Designing a minibinder against butirosin biosynthesis protein H

A histidine on a target helix marked the middle of this site, flanked by isoleucine, proline and threonine side chains, with arginines and several loops farther out. The target was the N-terminal part of butirosin biosynthesis protein H from Actinomycetes, and the binder had 90 residues. All structures and outcomes were computed, not measured by experiment.

Target sequence: MRVLLDDLDFWFHDLCSCLQDCFGTLLLRHGQDPVAVMGAAWEFHHAPGPVATEEFYHPAPRPTLGDNLMPHHPVRATWREQEDVESSWQDIRASIIDGRPAIAAVDNFHMPIRPAYGDVHAAHLMVVWGFDDEAGEVYVLESTPPQYSGPVSLADFQRARSSANDSRPDTRDYFFAGAGIRGRWIDVTVDGAFPAVEREWVADVVTANARGFAEPAPGPGWSGLTGLTTWLEGVCDRADDIEDAGVALAELYTAGWAAQSAAALHADFLRDMGNRFGCDPLVHAGRQVDRLANQWTPLRILGAHGSTTGHRHTDQLRDRVRRFTAGHRDAVARLEAAAAALVK

Starting binder: MREKVWELLQKFKKVLKESGSEKLFEYYAEYASDVFALANFFADMYRYFKERFNRKKGKDKKLKKLIEKIDDLVEELQKLLMKELDKEEE

A model of the two together, with the target as the first chain:
Amino acid sequence: MRVLLDDLDFWFHDLCSCLQDCFGTLLLRHGQDPVAVMGAAWEFHHAPGPVATEEFYHPAPRPTLGDNLMPHHPVRATWREQEDVESSWQDIRASIIDGRPAIAAVDNFHMPIRPAYGDVHAAHLMVVWGFDDEAGEVYVLESTPPQYSGPVSLADFQRARSSANDSRPDTRDYFFAGAGIRGRWIDVTVDGAFPAVEREWVADVVTANARGFAEPAPGPGWSGLTGLTTWLEGVCDRADDIEDAGVALAELYTAGWAAQSAAALHADFLRDMGNRFGCDPLVHAGRQVDRLANQWTPLRILGAHGSTTGHRHTDQLRDRVRRFTAGHRDAVARLEAAAAALVK
Amino acid sequence: MREKVWELLQKFKKVLKESGSEKLFEYYAEYASDVFALANFFADMYRYFKERFNRKKGKDKKLKKLIEKIDDLVEELQKLLMKELDKEEE
């Protein structure tokens, strides 16, 4: 049997993860702007415990990945795991027969189309959009440069899908290694109409995001403005302790990735909507959120450098954290003002 | 400021070329137009390089020397980014 789906285009954003790039491709296939959909979401959550794979790490209080990444849209995205990769492949294959591309987890070490092939174990996500049983081929789409859309052998694909991913018990750097792939994939469906992008809808979205920062739902870990402040101040305190500094700074590096990409997409969303509706407060809120997204970079670099060298930049870190958390409070206030301006 | 970060990335690329890891660097750097995206990519490659060093138990003297050079470049990058962000806050 040979099934090749159509209307798949690359979508790449240089501050987004492979996960968001995969969703971007699927959203384009539904005629949607990925910035208008994924960029509508902005919140802060950080779960307690180690982060297994940062590309899969999207902490939020909702039960599904789709609800966490796209809480304002009818996109359902559910992690699937099978006991073996042959069963997982049959489910992905069935999804493709049903007309739905899938998002498959792989280990790049086993993917000939990736620069890491035979060199670096790295958990990664790519779109699966076709197969040819007689050729023994799976059709994948990789938006992360170098971009690729076309076949890979089923044998290589299944090897990448069953990889232990060189699980080292004492490392938290999931870019290079981490958790076994275990045939994990994301089943994506759309169970409603995408909302019309109108002034009132944008105001509702922005209001909900501001409220989520100010009054987050209770739960484990850190959420909202208070959670962000408490967590980052805790990182600073642990960075003062020579026994804890390496672990704390590694956590800052790892946890900051998802938070940065969410802020960057939301900043783009705010500026796009501000320009569309002629709303200067919305554009200004977008510029402030963009500055926060940019500030994650030097915090993450302090984390990477300190966790690996023992350089503890603690006074500099505390000063940046203080400004960063104050910047978040300012951004939330700007969201509230922008939402009010939209509906006047 | 992008020009200065780009110069640091070119120095980093030269160091990686000596280790045989240049290939991973080229693909991301070509597509990153934002200065903070370039700096993120630098940080990711820095962690990749340090992890290879750790896997070899730190006994490769050539690799240790290369890591010291990269550590200095990361520190310089951090100073440039902090300076840029301080300008934006004013």
């Amino acid at each position: 049997m040979r099934v090749l789906l159509d209307d798949l285009d690359f979508w790449f954003h240089d501050l987004c993860s492979c996960l968001q790039d995969c969703f971007g491709t699927l959203l384009l296939r539904h005629g949607q702007d990925p910035v208008a959909v994924m960029g509508a979401a902005w919140e802060f959550h950080h779960a307690p415990g180690p982060v297994a794979t940062e590309e899969f790490y999207h902490p939020a209080p909702r039960p599904t990945l789709g609800d966490n990444l796209m809480p304002h849209h009818p996109v359902r995205a559910t992690w699937r795991e099978q006991e073996d990769v042959e069963s997982s492949w049959q489910d992905i294959r069935a999804s493709i027969i049903d007309g739905r591309p899938a998002i498959a987890a792989v280990d790049n070490f086993h993917m000939p189309i990736r620069p890491a092939y035979g060199d670096v174990h790295a958990a990664h996500l790519m779109v699966v959009w076709g197969f040819d049983d007689e050729a023994g081929e799976v059709y994948v789409l990789e938006s992360t440069p170098p971009q690729y859309s076309g076949p890979v052998s089923l044998a290589d694909f299944q090897r990448a899908r069953s990889s232990a991913n060189d699980s080292r018990p004492d490392t938290r750097d999931y870019f290079f290694a981490g958790a076994g792939i275990r045939g994990r994939w994301i089943d994506v469906t759309v169970d409603g109409a995408f909302p019309a992008v109108e002034r009132e809808w944008v105001a509702d979205v922005v209001t909900a995001n501001a409220r989520g920062f100010a009054e987050p739902a209770p739960g484990p870990g850190w959420s909202g403005l208070t959670g962000l402040t408490t967590w980052l101040e805790g990182v600073c305190d642990r960075a003062d302790d020579i026994e804890d500094a390496g672990v704390a700074l590694a956590e800052l590096y790892t946890a900051g990735w998802a938070a940065q990409s969410a802020a960057a997409l939301h900043a783009d969303f705010l500026r796009d909507m501000g320009n569309r509706f002629g709303c200067d407060p919305l554009v200004h809120a977008g510029r402030q959120v963009d500055r926060l997204a940019n500030q994650w970079t030097p915090l993450r670099i302090l984390g990477a450098h300190g966790s690996t060298t023992g350089h503890r930049h603690t006074d500099q870190l505390r000063d940046r954290v203080r400004r960063f958390t104050a910047g978040h409070r300012d951004a939330v206030a700007r969201l509230e003002a922008a939402a009010a301006a939209l509906v006047k | 400021m992008r020009e200065k970060v780009w110069e640091l990335l070119q120095k980093f690329k030269k160091v990686l070329k000596e280790s045989g890891s240049e290939k991973l660097f080229e693909y991301y750097a070509e597509y990153a137009s934002d200065v903070f995206a370039l700096a993120n990519f630098f940080a990711d490659m820095y962690r990749y390089f340090k992890e290879r060093f750790n896997r070899k138990k730190g006994k490769d003297k050539k690799l240790k020397k290369l890591i010291e050079k990269i550590d200095d470049l990361v520190e310089e990058l951090q100073k440039l980014l902090m300076k840029e962000l301080d300008k934006e806050e004013e």

The binder's helices 3 and 4 lay along the target helix carrying Thr297, Ile301 and that histidine, His305. The loop before helix 3 reached the target's Asp14, Pro115 and Pro145. Each candidate was compared with its parent, the best design so far.

1. Under Y27M/Y31F/E51R/D86W, predicted affinity fell sharply. In the parent, the two loop tyrosines had rested on target prolines, while Glu51 paired with target Arg168 and Asp86 with target Arg320 and Arg323. The candidate could not be placed reliably, so its contacts were unknown. An arginine facing Arg168 may have been repelled, but no single swap could be blamed.

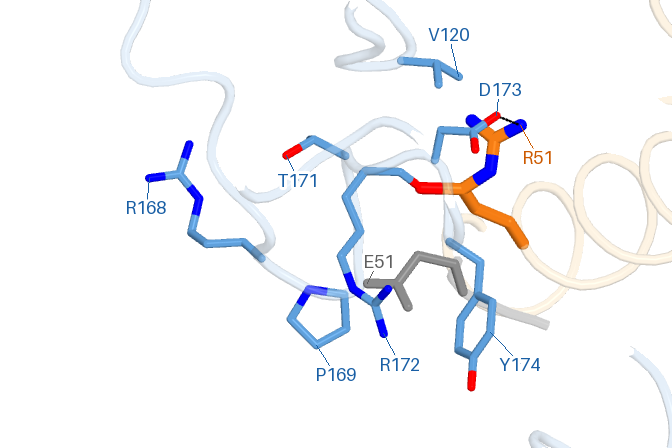
E51R, with the old side chain in gray, the new one in orange, and target residues including Arg168, Arg172 and Asp173 in blue. The close-ups each come from a single predicted structure, whose polar contacts are dashed; some don't hold up in repeat predictions, and the text doesn't count them.

2. Against the parent, Y46F roughly tied on predicted affinity and was not kept. This helix 3 ring still lay on target Ala304 and His305, but without its hydroxyl it lost the hydrogen bond to target Thr308. The ring may have mattered more than the hydroxyl, although new hydrogen bonds from helix 4 could have compensated.

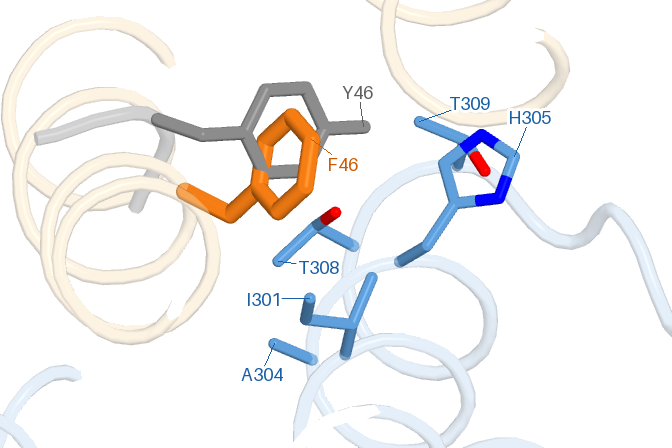
Y46F beside target Ala304, His305 and Thr308.

3. For Y27F/A37P/A39H/L85N, the modelled strength of binding shrank greatly, and no trustworthy pose emerged. Binder Ala37 had fitted against target Asp14 and Leu15, and binder Leu85 against target Gln295 and Pro298. Proline could have distorted helix 3, histidine could have crowded target Thr297 and Ile301, and asparagine was a polar substitute at a greasy contact. Their effects could not be separated from that of the loop swap.

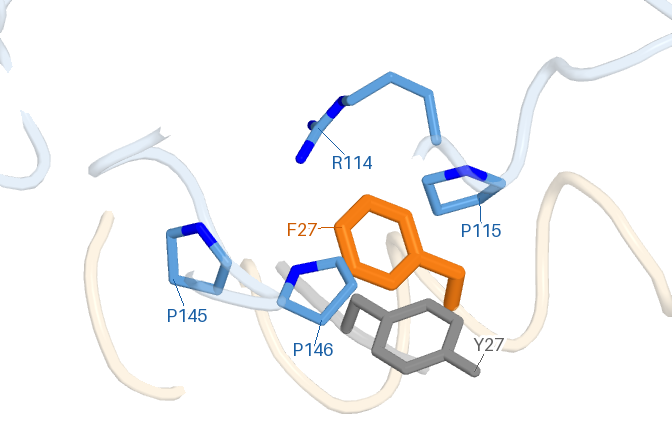
Y27F laid onto the parent's pose, near target Pro115, Pro145 and Pro146.

4. Predicted affinity for D86G stayed about the same, and the parent was retained. Glycine gave up the salt bridges from helix 4 to target Arg320 and Arg323 and made no lasting contact in return. Those bridges probably contributed little, as often happens where water competes for the charges.

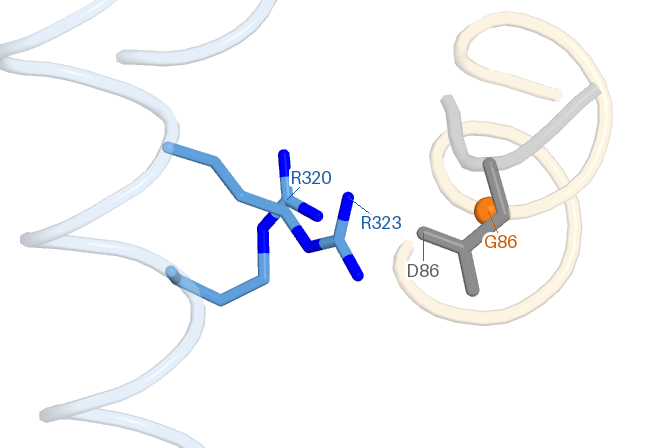
D86G opposite target Arg320 and Arg323.

5. With R47W, the computed interface was better than the parent's, and this candidate became the new parent. The helix 3 arginine had leaned only on target Tyr253. Tryptophan kept that contact, added target Ala250 and Ala304, and hydrogen-bonded to target Asp173. Its broad ring and NH group seemed to suit a largely nonpolar patch with an acid at its edge.

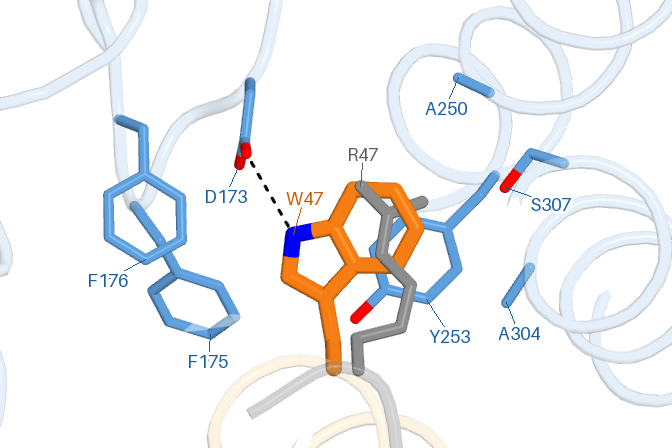
R47W among target Asp173, Ala250, Tyr253 and Ala304.

6. Under L24N/R52W/L77N/M82L, expected affinity went down, and the swaps were dropped. On helix 4, Asn77 only grazed target Ile301, where leucine had packed, and Leu82 lost methionine's contact with target Pro298. Binder Trp52 traded a salt bridge with target Asp119 for a hydrogen bond to the backbone of target Thr171, while position 24 stayed marginal. Thinner nonpolar packing was a plausible cause.

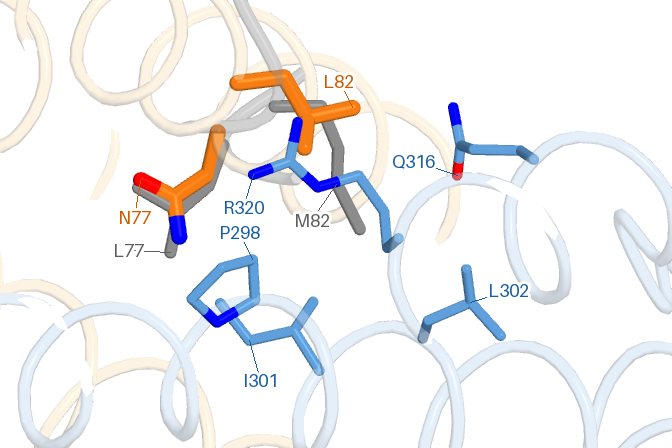
M82L and L77N near target Pro298, Ile301, Gln316 and Arg320.

7. Against the parent, Y27F/F36Y/W47Y/M82F won on predicted affinity, and all four swaps were carried forward. Binder Phe82 kept target Pro298 and Arg320 and exchanged Gln316 for Leu299 and Leu302, natural partners for a phenyl ring. Binder Tyr47 lost target Asp173 and Ala250 but lay against Tyr253, Ala304 and Thr308. The ring at 27 stayed on target Pro115, and that at 36 on target Asn294 and Thr297. The added packing at 82 was an attractive explanation, though it was never tested alone.

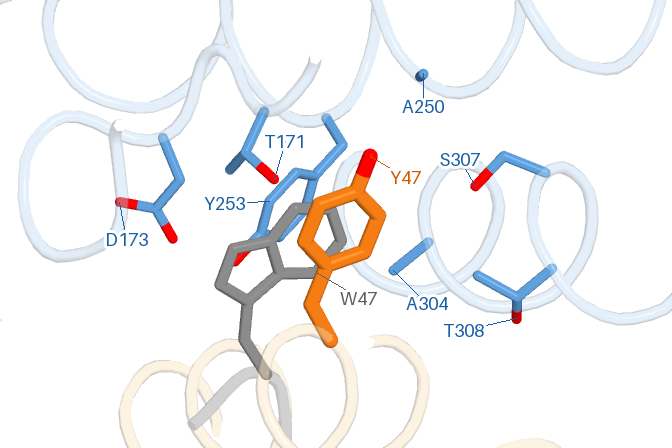
W47Y with target Asp173, Tyr253, Ala304 and Thr308.

8. For D71L, the computed strength of binding dropped steeply, so aspartate stayed. On helix 4, Asp71 had touched target Thr309 and hydrogen-bonded through its backbone to target His305. Leucine packed against His305 and Thr308 instead, and the hydrogen bond disappeared, as did the distant contacts between binder Asp34 and target Asp14. A nonpolar side chain at this polar edge may have shifted how the binder sat.

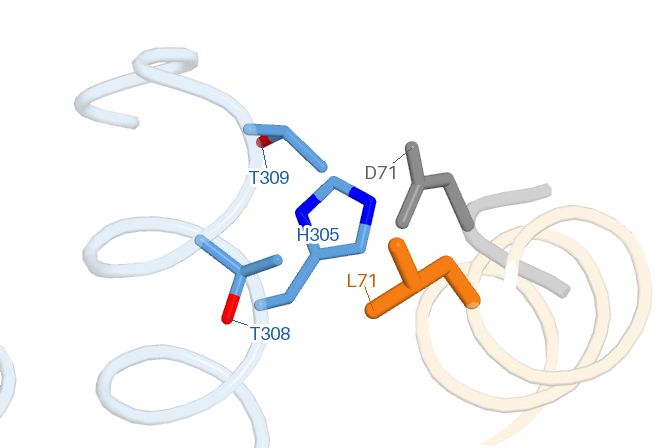
D71L next to target His305, Thr308 and Thr309.

9. Predicted affinity for Y47R was essentially unchanged, and tyrosine remained. Arginine held on to target Tyr253 but let go of Ala304 and Thr308, while binder Asn40 gained a hydrogen bond to target Arg300. Tryptophan had beaten arginine in an earlier background, so that benefit apparently did not extend to every aromatic ring in every setting.

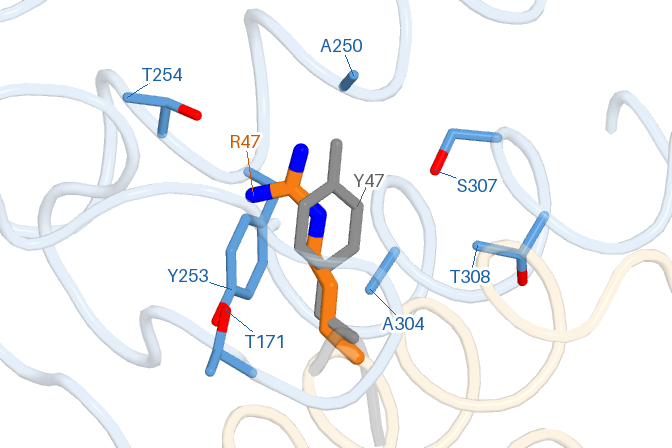
Y47R alongside target Tyr253, Ala304 and Thr308.

10. With F27L, the modelled interface was worse than the parent's, and the swap was discarded. The loop phenylalanine had rested on target Pro115, whereas leucine merely brushed target Pro146. Tyrosine had also reached Pro115, which suggested that this position benefited from a flat aromatic face against the proline ring.

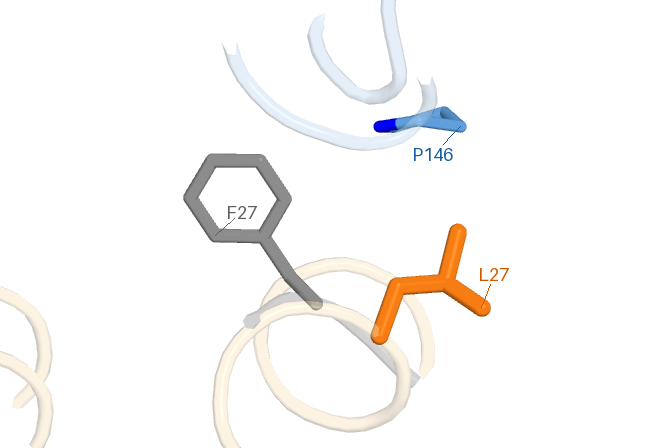
F27L near target Pro146, with the parent laid onto the candidate's pose.

11. Under S33K/D34Y/A39V/N40Q, predicted affinity fell a long way, and the parent stood. Binder positions 33 and 34 lost their hydrogen bonds to target Asp14. On helix 3, the longer Gln40 lay against target Arg300 without asparagine's bonds to target Gln260 and Thr297, and binder Asp44 lost its salt bridge to Arg300. Binder Val39 added packing on target Thr297 and Ile301, but together the swaps appeared to dismantle a closely fitted polar network.

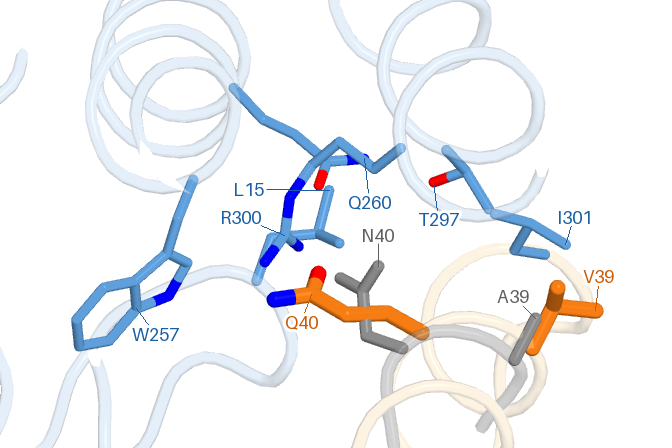
N40Q and A39V facing target Gln260, Thr297, Arg300 and Ile301.

12. Against the parent, A39T lost heavily on predicted affinity and was rejected. Both side chains made only glancing contact with target Thr297 and Ile301, and elsewhere only the packing of binder Asp34 on target Asp14 vanished. The contacts did not explain so large a loss. A beta-branched residue may simply have sat poorly in helix 3.

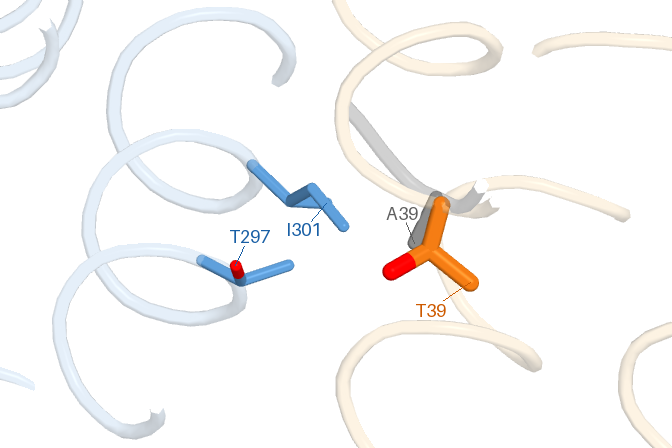
A39T beside target Thr297 and Ile301.

13. For R55F/D71M/L85F/D86S, the expected strength of binding shrank severely, leaving no dependable pose and no change of parent. Binder Leu85 had nestled against target Asn294, Gln295 and Pro298, while Arg55 had hardly reached target Arg168. Since removing Asp86 had been tolerated earlier and replacing Asp71 with leucine had not, D71M was a reasonable suspect, though extra bulk at 85 could also have hurt.

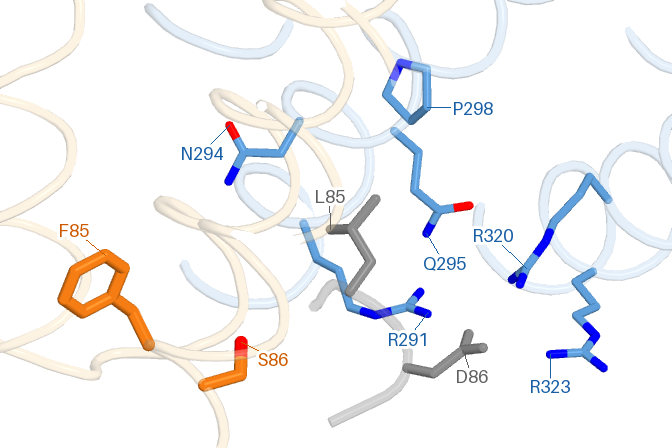
L85F and D86S laid onto the parent's pose, near target Gln295, Pro298, Arg320 and Arg323.

14. Predicted affinity for K50N went down, so lysine was kept. From helix 3 it had hydrogen-bonded to both the backbone and the side chain of target Thr308. Asparagine still touched that threonine but made neither bond, probably because it was too short.

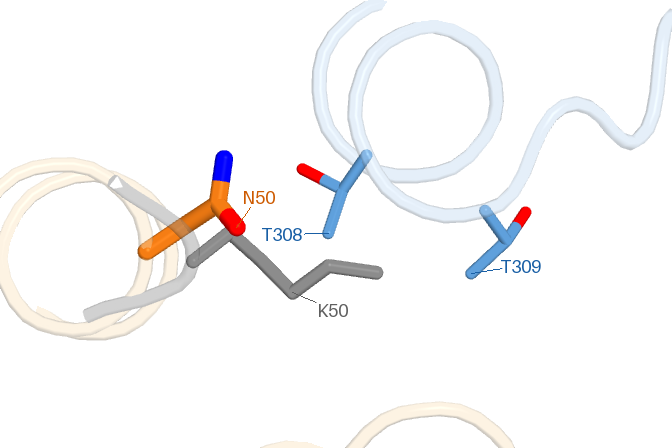
K50N with target Thr308 and Thr309.

15. With D34S/Y36F/M45K/L77W, the computed interface was far worse than the parent's, and nothing was carried forward. Binder Ser34 nearly left target Asp14, Phe36 lost target Thr297, and Trp77 only skimmed target Ile301 despite its size. Position 45 had no stable target contact either way, so lysine there may have disturbed the binder's own fold. Binder Tyr46 and Lys50 also lost hydrogen bonds to target Thr308, suggesting a wider displacement.

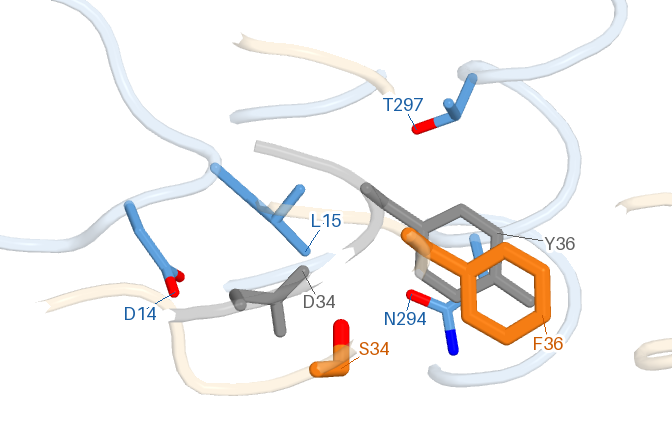
Y36F and D34S near target Asp14, Leu15, Asn294 and Thr297.

16. Under Y28L/S33I/Y46Q/Y48H, modelled affinity dropped sharply, and the parent was retained. In the binder's loop, Leu28 lost target Thr144 and Ile33 lost serine's hydrogen bonds to target Asp14. On helix 3, Gln46 bonded to target His305 but gave up Ala304 and Thr308, while His48 moved from target Val120 to Tyr174 and Phe175. The new contacts evidently did not offset the combined losses.

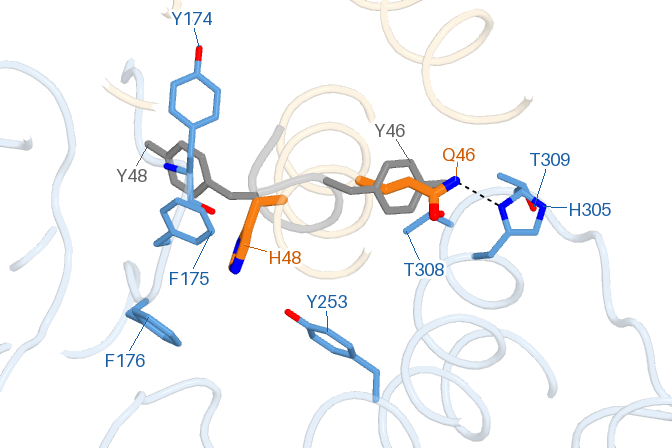
Y46Q and Y48H among target Tyr174, Phe175, His305 and Thr308.

The best design overall was candidate 7, which differed from the start by Y27F/F36Y/R47Y/M82F. It was predicted to bind far better than the starting binder, with a confidently modelled interface.

Final binder: MREKVWELLQKFKKVLKESGSEKLFEFYAEYASDVYALANFFADMYYYFKERFNRKKGKDKKLKKLIEKIDDLVEELQKLLFKELDKEEE

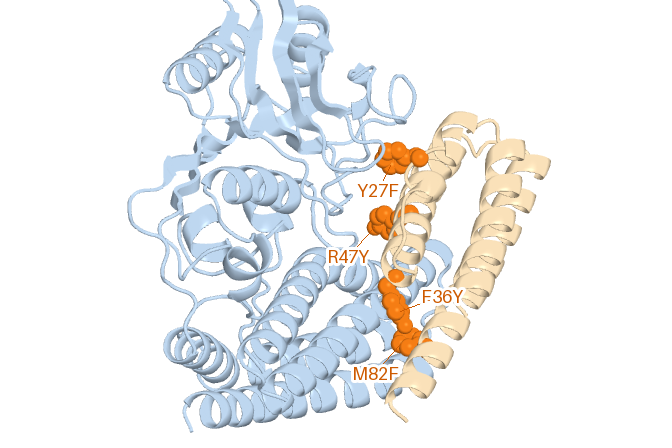
The final complex, with the target in pale blue, the binder in pale orange, and the side chains of Y27F/F36Y/R47Y/M82F as orange spheres.

Overall, the predictions favored nonpolar cover for target Pro298, Leu299, Ile301 and Leu302, supplied by binder Leu77, Leu81, Phe82 and Leu85, although the evidence came from combined swaps. They favored an aromatic ring at binder position 27 against target Pro115, and accepted tyrosine or phenylalanine at 46 against target His305. At binder position 47, facing target Tyr253, tryptophan improved on arginine, whereas tyrosine and arginine later tied.

Around that core, the predictions favored polar side chains of suitable reach: binder Asp71 by target His305, Lys50 on target Thr308 and, on less direct evidence, Asn40 at target Gln260 and Thr297, with Ser33 and Asp34 at target Asp14. The salt bridges of binder Asp86 appeared dispensable. The clearest binder changes to avoid were leucine at 27 or 71, threonine in place of the small Ala39, and shortening Lys50 to asparagine.